Variants of a nanobody against a bacterial 4a-hydroxytetrahydrobiopterin dehydratase

The target is 4a-hydroxytetrahydrobiopterin dehydratase from an unclassified Hydrogenobaculum, an enzyme that helps to recycle the tetrahydrobiopterin cofactor; the sequence shown may be one domain of it. The binder is a nanobody of 113 residues, which meets its target through three loops, CDR1, CDR2 and CDR3. Every structure and every effect on binding described here was computed by a structure prediction model and its scoring of the interface; nothing was measured. Both chains are numbered sequentially as shown, not by an antibody scheme.

Target sequence: MEKLENGWIKNGKSITKTYFLENWDNITEFLIFITNLIKELDHHPDILFHTASKSITIFLTTHSSSGISEKDFEFAKRLDDWMMEHTQ

Starting nanobody: QVQLVESGGGLVQPGRSLRLSCAASGYISKYSRMAWYRQAPGKQRELVASIVTETFKKYADSVKGRFTISRDNGKNTVYLQMNSLKPEDTAVYYCNVGYKGYWGQGTQVTVSS

A model of the two together, with the target as the first chain:
């Protein structure tokens, strides 16, 4: 596995990151953002929501490119930008 | 770098209305949470209203039914329509994007005879 910038980890043909949220309102707002982003970009990451730890893990890959593509990096950047605005 | 500029504040009599606007310059995430907070002298800043989408809004109990938050994503602008104003609404009103993200400088609202 390979560590990338901003906490993303490359694992073969995918990149992944886990976000930890402070409270349920933040979780709700992040999920709303994610679903709207999926619709906007027409790109569908796998998502693991671990409710006990208030964390969301995002797995990004592009099957038509047989690996990681610009779509994955665009999605990742939008997630990171949102998190910067909504935590701190 | 994002700057938030509030406008629409002023001195009004009780029972009147004001409409606050907050325009963002620069980049903010699409679908960001936008909100209005207020702070009266000697009080802590408190949430007045927040919006993520037109179907996901929150209001403080003290303003529910009187104030309406809305946004125009095409203009990166959030609004607060304040009806039936009371002296207790007197405060500096701040625009916010994200909880701890970006804050405006504030606009004064004074409700007094």
């Amino acid at each position: 596995m390979e560590k990338l910038e901003n906490g993303w980890i490359k694992n073969g043909k995918s990149i992944t990151k886990t976000y930890f949220l402070e409270n349920w309102d933040n979780i709700t707002e992040f999920l709303i953002f994610i679903t709207n982003l999926i619709k906007e970009l027409d790109h569908h990451p796998d998502i693991l929501f671990h409710t006990a730890s208030k964390s969301i893990t995002i797995f990004l890959t592009t099957h038509s490119s047989s690996g990681i593509s610009e779509k994955d990096f665009e999605f990742a950047k939008r997630l990171d930008d949102w998190m910067m605005e909504h935590t701190q | 770098q994002v700057q938030l500029v509030e406008s629409g504040g002023g001195l009004v009599q009780p029972g009147r209305s004001l409409r606050l606007s907050c325009a963002a310059s620069g980049y903010i995430s699409k679908y960001s949470r936008m909100a209005w907070y207020r702070q009266a002298p000697g009080k802590q800043r408190e949430l007045v209203a927040s919006i993520v989408t037109e179907t996901f809004k929150k209001y403080a109990d003290s303003v529910k039914g009187r104030f309406t938050i809305s946004r125009d994503n095409g203009k990166n602008t959030v609004y607060l329509q304040m009806n039936s104003l009371k002296p207790e609404d007197t405060a500096v009103y701040y625009c916010n994007v994200g909880y701890k993200g970006y804050w405006g400088q504030g606009t004064q609202v004074t409700v007094s005879s």

The site on the target consists of two stretches, residues 22 to 40 and 78 to 88, almost entirely helical. It is rich in acids (Glu22, Asp25, Glu29, Glu40, Asp81, Glu85), with greasy and aromatic side chains among them, notably Ile32, Phe33, Leu37 and Trp82. In the starting nanobody, CDR1 supplies Tyr27 against target Asp81, Ser29 at Trp82 and Glu85, Tyr31 at Phe33, Asn36 and Glu40, Ser32 at Glu85, and Arg33 in a salt bridge with Glu29. CDR2 places Val52 and Phe56 by Ile32 and pairs Lys58 with Asp25. CDR3 brings Tyr99 to Asn26 and Glu29, Lys100 to Gln88, and Tyr102 to Glu85. This nanobody is the first template; a variant replaces it only when predicted to bind better.

The first variant carries three mutations: Ser32 to Thr and Val52 to His, in CDR1 and CDR2, and Val97 to His in CDR3. In the template, Ser32 hydrogen-bonds to target Glu85, Val52 lies against Glu29 and Ile32, and Val97 only grazes Glu85. Triple variant vs. the template: much weaker, by prediction. The model finds no well-defined placement for the variant, so its contacts cannot be read. A polar histidine is probably a poor substitute for valine beside Ile32, but the three mutations are not separated. The template stands.

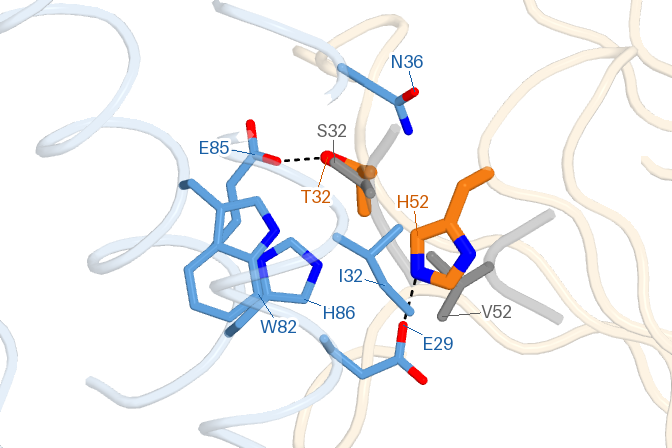
Ser32 to Thr and Val52 to His, with the old side chains gray, the new ones orange and target residues, including Glu29, Ile32 and Glu85, blue. In every panel, a dashed line is a polar contact in that particular model; the text counts only contacts that most of the models share.

The next variant has one mutation, Phe56 to Tyr in CDR2. Phe56 rests against Thr28 and Ile32 of the target. Phe56 to Tyr vs. the template, in predicted binding: advantage to the variant. Tyr56 keeps the same two neighbors, so the contacts do not account for the gain; the added hydroxyl may simply suit a partly polar surrounding. The variant becomes the template.

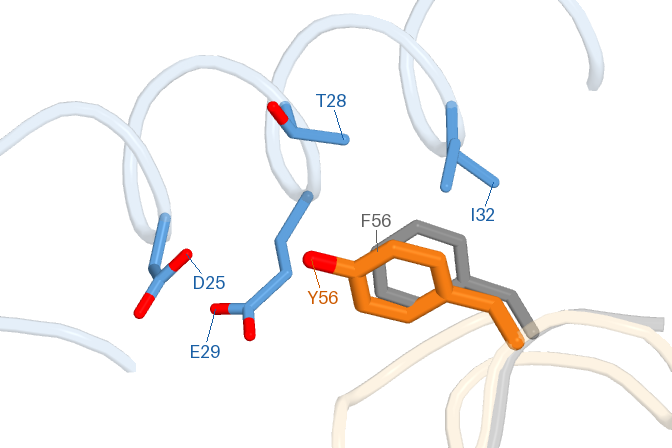
Phe56 to Tyr, near target residues Asp25, Thr28, Glu29 and Ile32.

Two CDR3 mutations follow together: Tyr99 to Asp and Tyr102 to Leu. Tyr99 hydrogen-bonds to target Glu29 and lies against it, while Tyr102 lies against Glu85. Predicted binding strength for the double variant seems lower than for the template. Asp99 hydrogen-bonds to Asn26 instead of Glu29, and Leu102 has no lasting contact with the target. A negative charge is likely to be unwelcome near Glu29, though the share of each mutation is unknown. The template is kept.

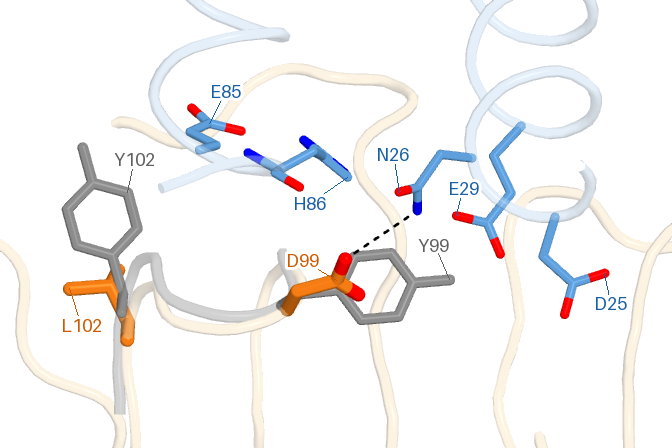
Tyr99 to Asp and Tyr102 to Leu, with target residues Asn26, Glu29 and Glu85 among those drawn.

The next variant combines Arg33 to Gln in CDR1, Tyr56 to Phe in CDR2 and Val97 to Ile in CDR3. Arg33 forms a salt bridge with target Glu29, and its backbone hydrogen-bonds to His86; Tyr56 sits on Thr28 and Ile32; Val97 has only a slight contact with Glu85. The modelled complex between the target and this variant binds far less tightly than the template, and its placement is unresolved. Phe56 was tolerated in the starting nanobody, so much of the loss probably lies elsewhere, perhaps in the missing charge at position 33. The template does not change.

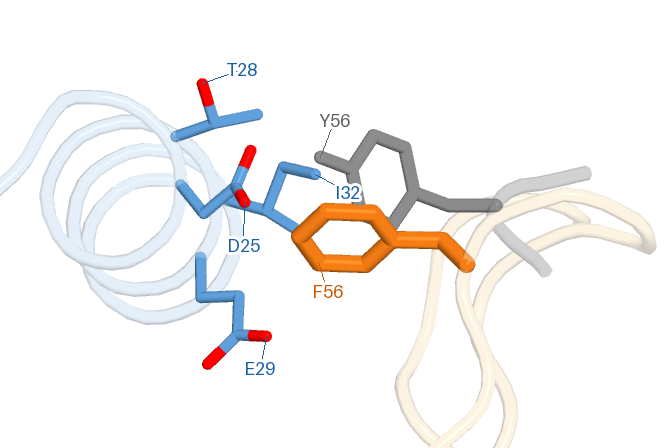
Tyr56 to Phe, near target residues Thr28, Glu29 and Ile32.

Tyr56 to Leu is then paired with Gly101 to Ala. Tyr56 still covers target Thr28 and Ile32, and Gly101, in CDR3, just reaches Glu85. Double variant vs. the template: much weaker, according to the model, with no reliable arrangement at the interface. Leucine is greasy but lacks both the aromatic ring and the hydroxyl, which may matter here; the part played by Ala101 stays open. The template remains in place.

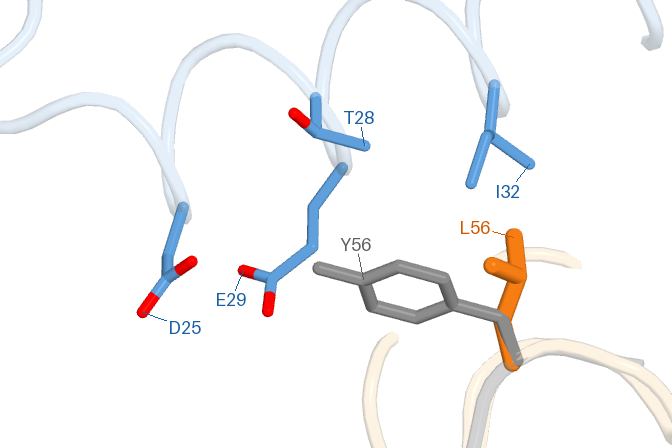
Tyr56 to Leu, laid onto the earlier design's pose, near target residues Thr28 and Ile32.

Another triple variant changes Ile28 to His and Arg33 to Leu, both in CDR1, and Gly101 to Ser in CDR3. Ile28 and Gly101 each make marginal contact with target Glu85, whereas Arg33 holds its salt bridge with Glu29 and its backbone hydrogen bond to His86. In predicted binding, the advantage lies heavily with the template. No dependable pose is available for the variant. Leucine cannot pair with an acid, which is a plausible contribution to the loss, but not an isolated one. The template carries on.

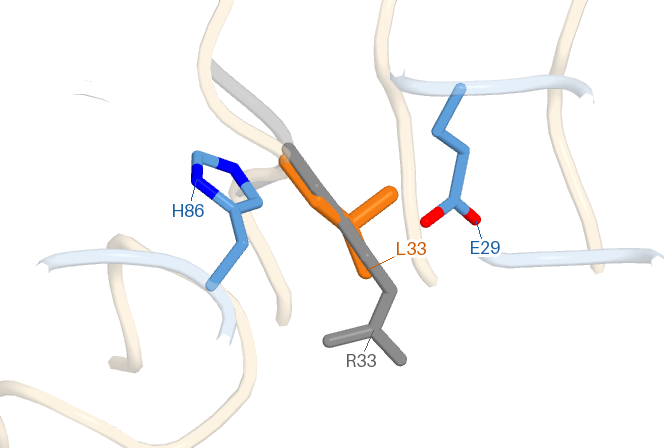
Arg33 to Leu, laid onto the earlier design's pose, with target residues Glu29 and His86.

Lys100 to Arg, in CDR3, is tested alone. In the current template, Lys100 has only a light touch on target Thr87. Predicted binding strength for the variant seems level with that of the template. Arg100 reaches a little farther, lightly meeting Glu85, Thr87 and Gln88. Since the positive charge is conserved and the new contacts are slight, a near tie is unsurprising. The template is retained.

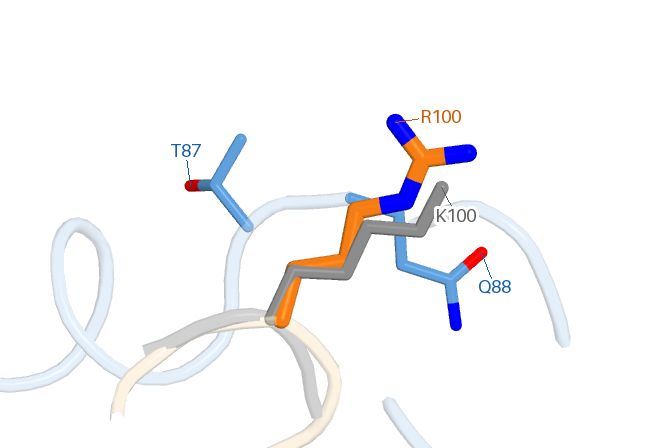
Lys100 to Arg, with target residues Thr87 and Gln88.

Position 56 changes again, alone, with Tyr56 to Asp. The tyrosine lies over target Thr28 and Ile32. The complex of the target with the variant is predicted to bind far less tightly than the template, and the model cannot settle its pose. As this is a single mutation, the loss belongs to it: a small, negatively charged side chain probably suits neither Ile32 nor so acidic a site. The template holds.

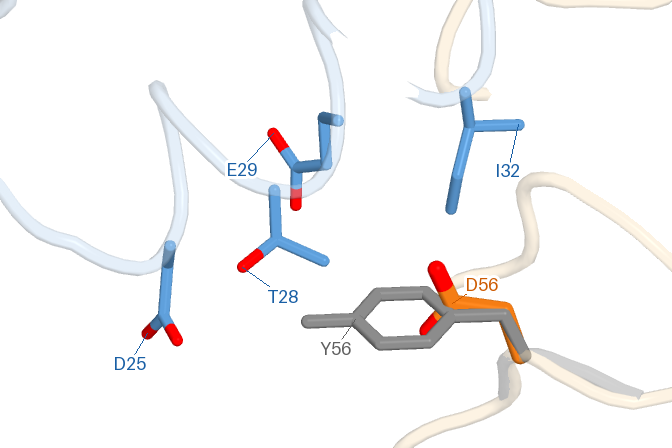
Tyr56 to Asp, laid onto the earlier design's pose, near target residues Asp25, Thr28, Glu29 and Ile32.

The next mutation, Ser29 to Arg, is in CDR1. Ser29 is well connected: its side chain hydrogen-bonds to the backbone of target Trp82 and to Glu85, its backbone also hydrogen-bonds to Glu85, and it touches the Trp82 side of the site. Ser29 to Arg vs. the template: weaker, as modelled. Arg29 forms a salt bridge with Glu85 and lies against Asp81 and Glu85, but the serine's hydrogen bonds and its contact with Trp82 are gone. The new charge pair apparently does not repay that loss. The template is unaltered.

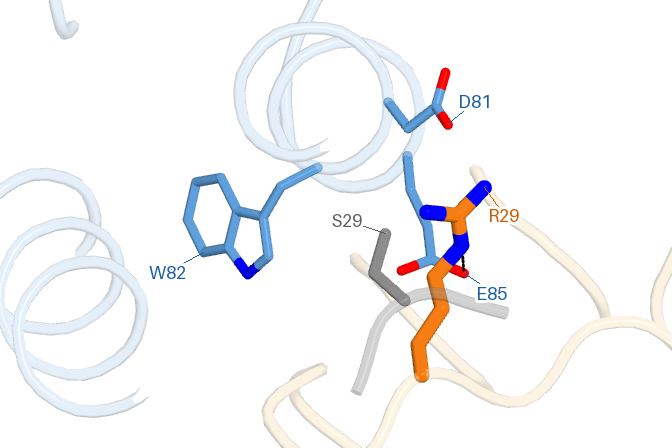
Ser29 to Arg, with target residues Asp81, Trp82 and Glu85.

Three mutations come next: Tyr31 to Met, Tyr56 to Gly and Gly101 to Ile, one in each loop. Tyr31 lies on target Phe33 and Asn36, Tyr56 on Thr28 and Ile32, and Gly101 beside Glu85 at the margin of contact. In predicted binding, there is a large advantage to the template, and no trustworthy contacts can be listed for the variant. Two aromatic side chains are removed at once, a likely reason for trouble, although the mutations cannot be told apart. The template persists.

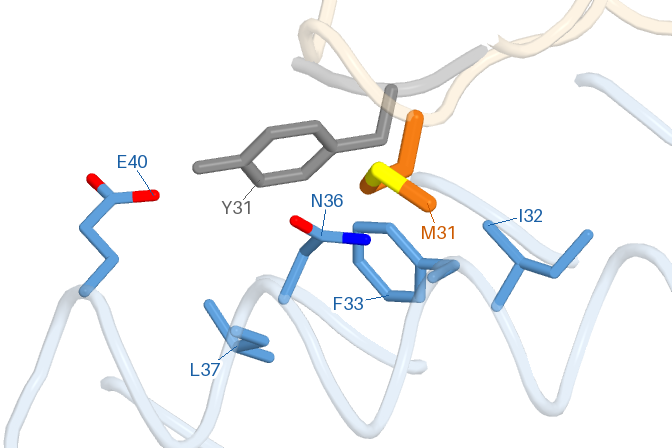
Tyr31 to Met, laid onto the earlier design's pose, with target residues Phe33, Asn36 and Glu40 among those drawn.

The following variant joins Ile28 to Leu and Ser29 to Phe, in CDR1, with Tyr99 to His in CDR3. Ile28 skims target Glu85; Ser29 has its hydrogen bonds at Trp82 and Glu85; Tyr99 is bonded to Glu29. Predicted binding strength for the triple variant seems lower than for the template. Leu28 lightly meets Arg78 and Glu85, and His99 hydrogen-bonds to Asn26 and Glu29 and rests on His86, but Phe29 has no stable contact. The phenylalanine side chain cannot hydrogen-bond as serine does, which may explain part of the loss. The template continues.

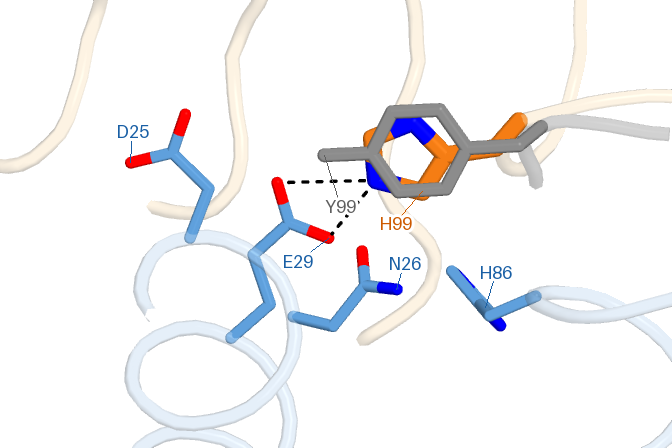
Tyr99 to His, with target residues Asn26, Glu29 and His86 among those drawn.

Tyr56 to Asn is another single mutation in CDR2, replacing the tyrosine that covers target Thr28 and Ile32. The variant's complex is expected to bind far less tightly than the template. Asn56 still touches Ile32 but loses Thr28. Its side chain is small, polar and not aromatic, and so probably a weak partner for isoleucine. The template is not replaced.

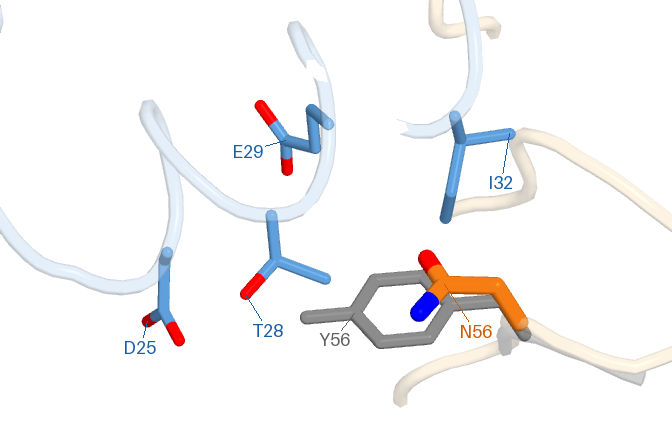
Tyr56 to Asn, near target residues Thr28, Glu29 and Ile32.

Ser32 to Ala and Gly101 to Ala are introduced together. In this template, Ser32 has only faint contacts with target Trp82, Glu85 and His86, and Gly101 brushes Glu85. Double variant vs. the template: stronger, by prediction. Ala32 keeps the same faint contacts, Ala101 now lies firmly against Glu85, and Tyr27 gains a hydrogen bond to Asp81. The methyl group at position 101 offers more surface than glycine, a possible source of the gain, but the two mutations are not separated. This variant is the new template.

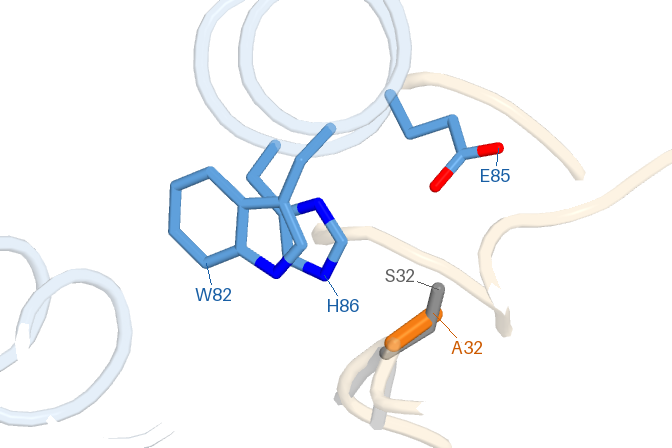
Ser32 to Ala, with target residues Trp82, Glu85 and His86.

On this template, Val52 to Ala and Tyr56 to Gln in CDR2 are combined with Lys100 to Arg in CDR3. Val52 contacts target Glu29 and Ile32, Tyr56 contacts Thr28 and Ile32, and Lys100 lies along Gln88. In predicted binding, the template has a large advantage, and the variant's interface is undefined. Lys100 to Arg was nearly neutral by itself on an earlier template, so the loss more likely comes from the reduced greasy surface in CDR2. The template survives.

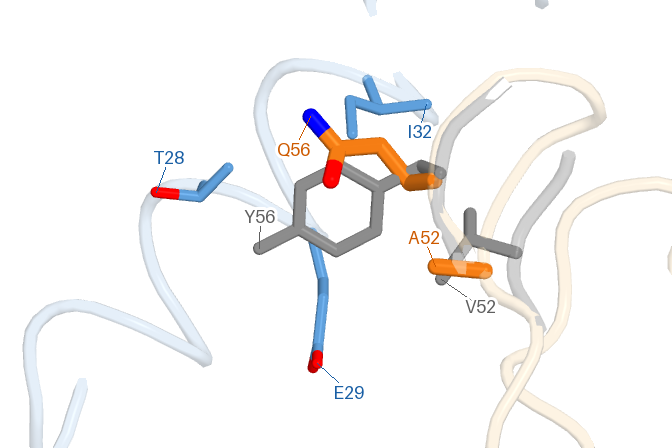
Val52 to Ala and Tyr56 to Gln, laid onto the earlier design's pose, with target residues Thr28, Glu29 and Ile32.

Ile28 to Glu, in CDR1, is a single mutation at a residue that only just meets target Glu85. Predicted binding strength for the variant seems lower than for the template. Glu28 finds no steady partner, and its neighbors suffer: Tyr27 loses both its hydrogen bond to Asp81 and its packing there, and Ser29 loses its bond to the Trp82 backbone. Repulsion between the new negative charge and nearby acids is a reasonable explanation. The template is preserved.

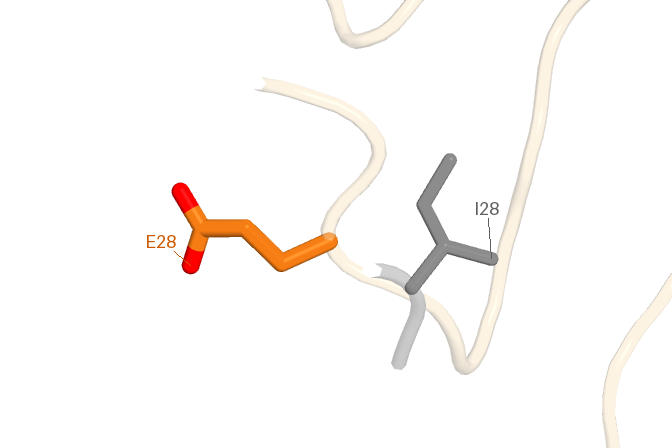
Ile28 to Glu, with the old binder laid onto the new pose; no target residue is close enough to be drawn.

A further triple variant has Tyr31 to Val and Ala32 to Arg in CDR1, and Tyr56 to Val in CDR2. Tyr31 covers target Phe33 and Asn36 and hydrogen-bonds to Glu40; Ala32 scarcely meets Trp82, Glu85 and His86; Tyr56 keeps to Thr28 and Ile32. The modelled complex binds far less tightly than the template, without a settled pose. Valine has neither ring nor hydroxyl, so both tyrosines are probably missed, though Arg32 may also contribute. The template remains.

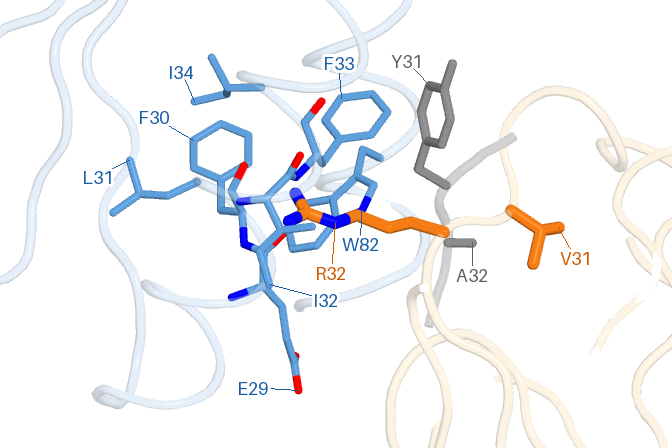
Tyr31 to Val and Ala32 to Arg, laid onto the earlier design's pose, with target residues Ile32, Phe33 and Trp82 among those drawn.

In CDR3, Tyr99 to Ile stands alone. The tyrosine hydrogen-bonds to target Glu29 and lies against it. Tyr99 to Ile vs. the template: much weaker, in the model's estimate. Ile99 rests on His86 and shares a backbone-to-backbone hydrogen bond with Glu85, but the link to Glu29 is lost, as is the bond between Tyr31 and Glu40. An isoleucine side chain cannot hydrogen-bond to an acid, which probably counts here. The template stays.

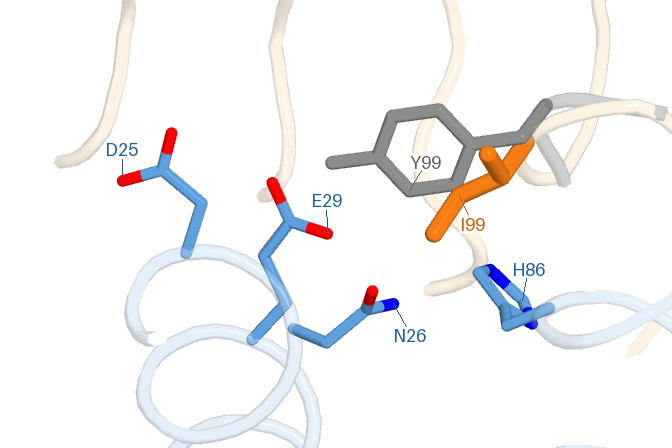
Tyr99 to Ile, with target residues Asn26, Glu29 and His86 among those drawn.

Lys30 to Asn in CDR1 is then coupled with Gly98 to His in CDR3. Lys30 approaches target Glu40 and Arg78 without firm contact, and Gly98 does the same at Glu85 and His86. In predicted binding, the advantage is to the template, by a wide margin, and the variant has no clear pose. Such light contacts do not explain so large a loss; crowding by the bulkier histidine is only a possibility. The template is left as it is.

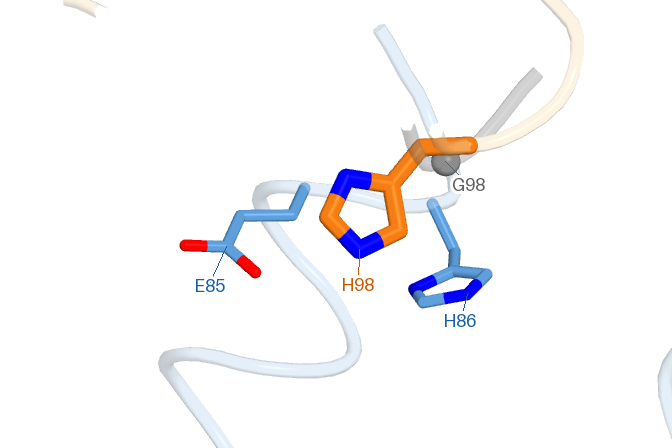
Gly98 to His, with target residues Glu85 and His86.

Another variant brings together Tyr31 to Trp in CDR1, Lys57 to Ile in CDR2 and Lys100 to Arg in CDR3. Tyr31 lies on target Phe33 and Asn36 and bonds to Glu40, Lys57 has no steady contact, and Lys100 lies along Gln88. Predicted binding strength for the triple variant seems higher than for the template. Trp31 spreads over Phe33, Asn36, Leu37 and Glu40. Arg100 forms a salt bridge with Glu22, bonds to the backbone of Thr87 and keeps Gln88. Lys30 gains a salt bridge with Glu40, while Ser29 loses its bond to the Trp82 backbone; Ile57 still touches nothing steadily. The larger aromatic surface and the added charge pairs are the likely causes, in unknown proportions. The variant becomes the template.

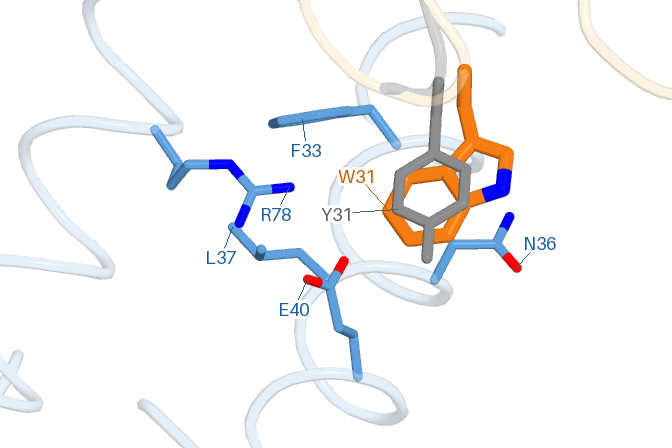
Tyr31 to Trp, with target residues Phe33, Asn36, Leu37, Glu40 and Arg78.

This last variant is the best design overall, and is predicted to bind far better than the starting nanobody. It differs from it by six mutations: Tyr31 to Trp, Ser32 to Ala, Phe56 to Tyr, Lys57 to Ile, Lys100 to Arg and Gly101 to Ala.

Final nanobody: QVQLVESGGGLVQPGRSLRLSCAASGYISKWARMAWYRQAPGKQRELVASIVTETYIKYADSVKGRFTISRDNGKNTVYLQMNSLKPEDTAVYYCNVGYRAYWGQGTQVTVSS

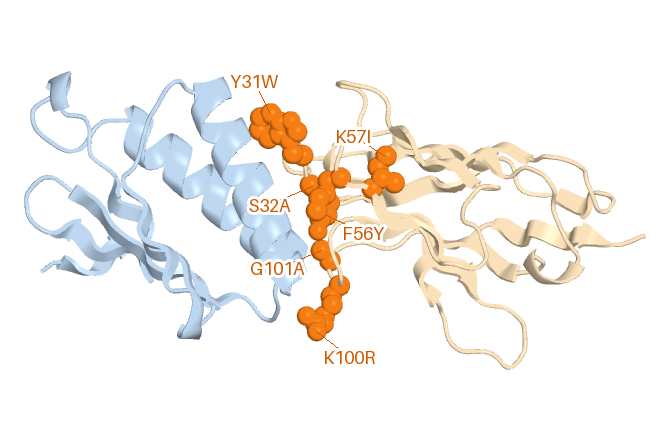
The whole final complex, target pale blue and binder pale orange, with the side chains that differ from the start as orange spheres.

What this target wants, as far as the predictions show, is a binder with aromatic side chains at a few points and positive charges opposite its acids. The clearest position is 56, by target Thr28 and Ile32: tyrosine is favored over phenylalanine, Asp and Asn alone are strongly disfavored, and Leu, Gly, Gln and Val appear only in variants that fail badly. Position 31 favors a large aromatic residue over Phe33 and Leu37, tryptophan perhaps more than tyrosine, though that gain came in company. Position 99 favors tyrosine, bonded to Glu29; Ile alone costs a great deal, and Asp and His occur only in weaker combinations.

Among the charges, Arg33 with Glu29 looks important, since both variants that remove it fail, though never by that change alone. Lys58 with Asp25 was never varied. Arginine at position 100 is at least harmless, and in the final design it reaches Glu22. At position 29 the small, hydrogen-bonding serine is preferred to arginine, so added positive charge is not always a gain. Alanine at position 101 is acceptable beside Glu85 and may help. What the predictions advise against is a negative charge facing this acidic surface, as at positions 28 and 56, and the loss of the aromatic ring at position 56.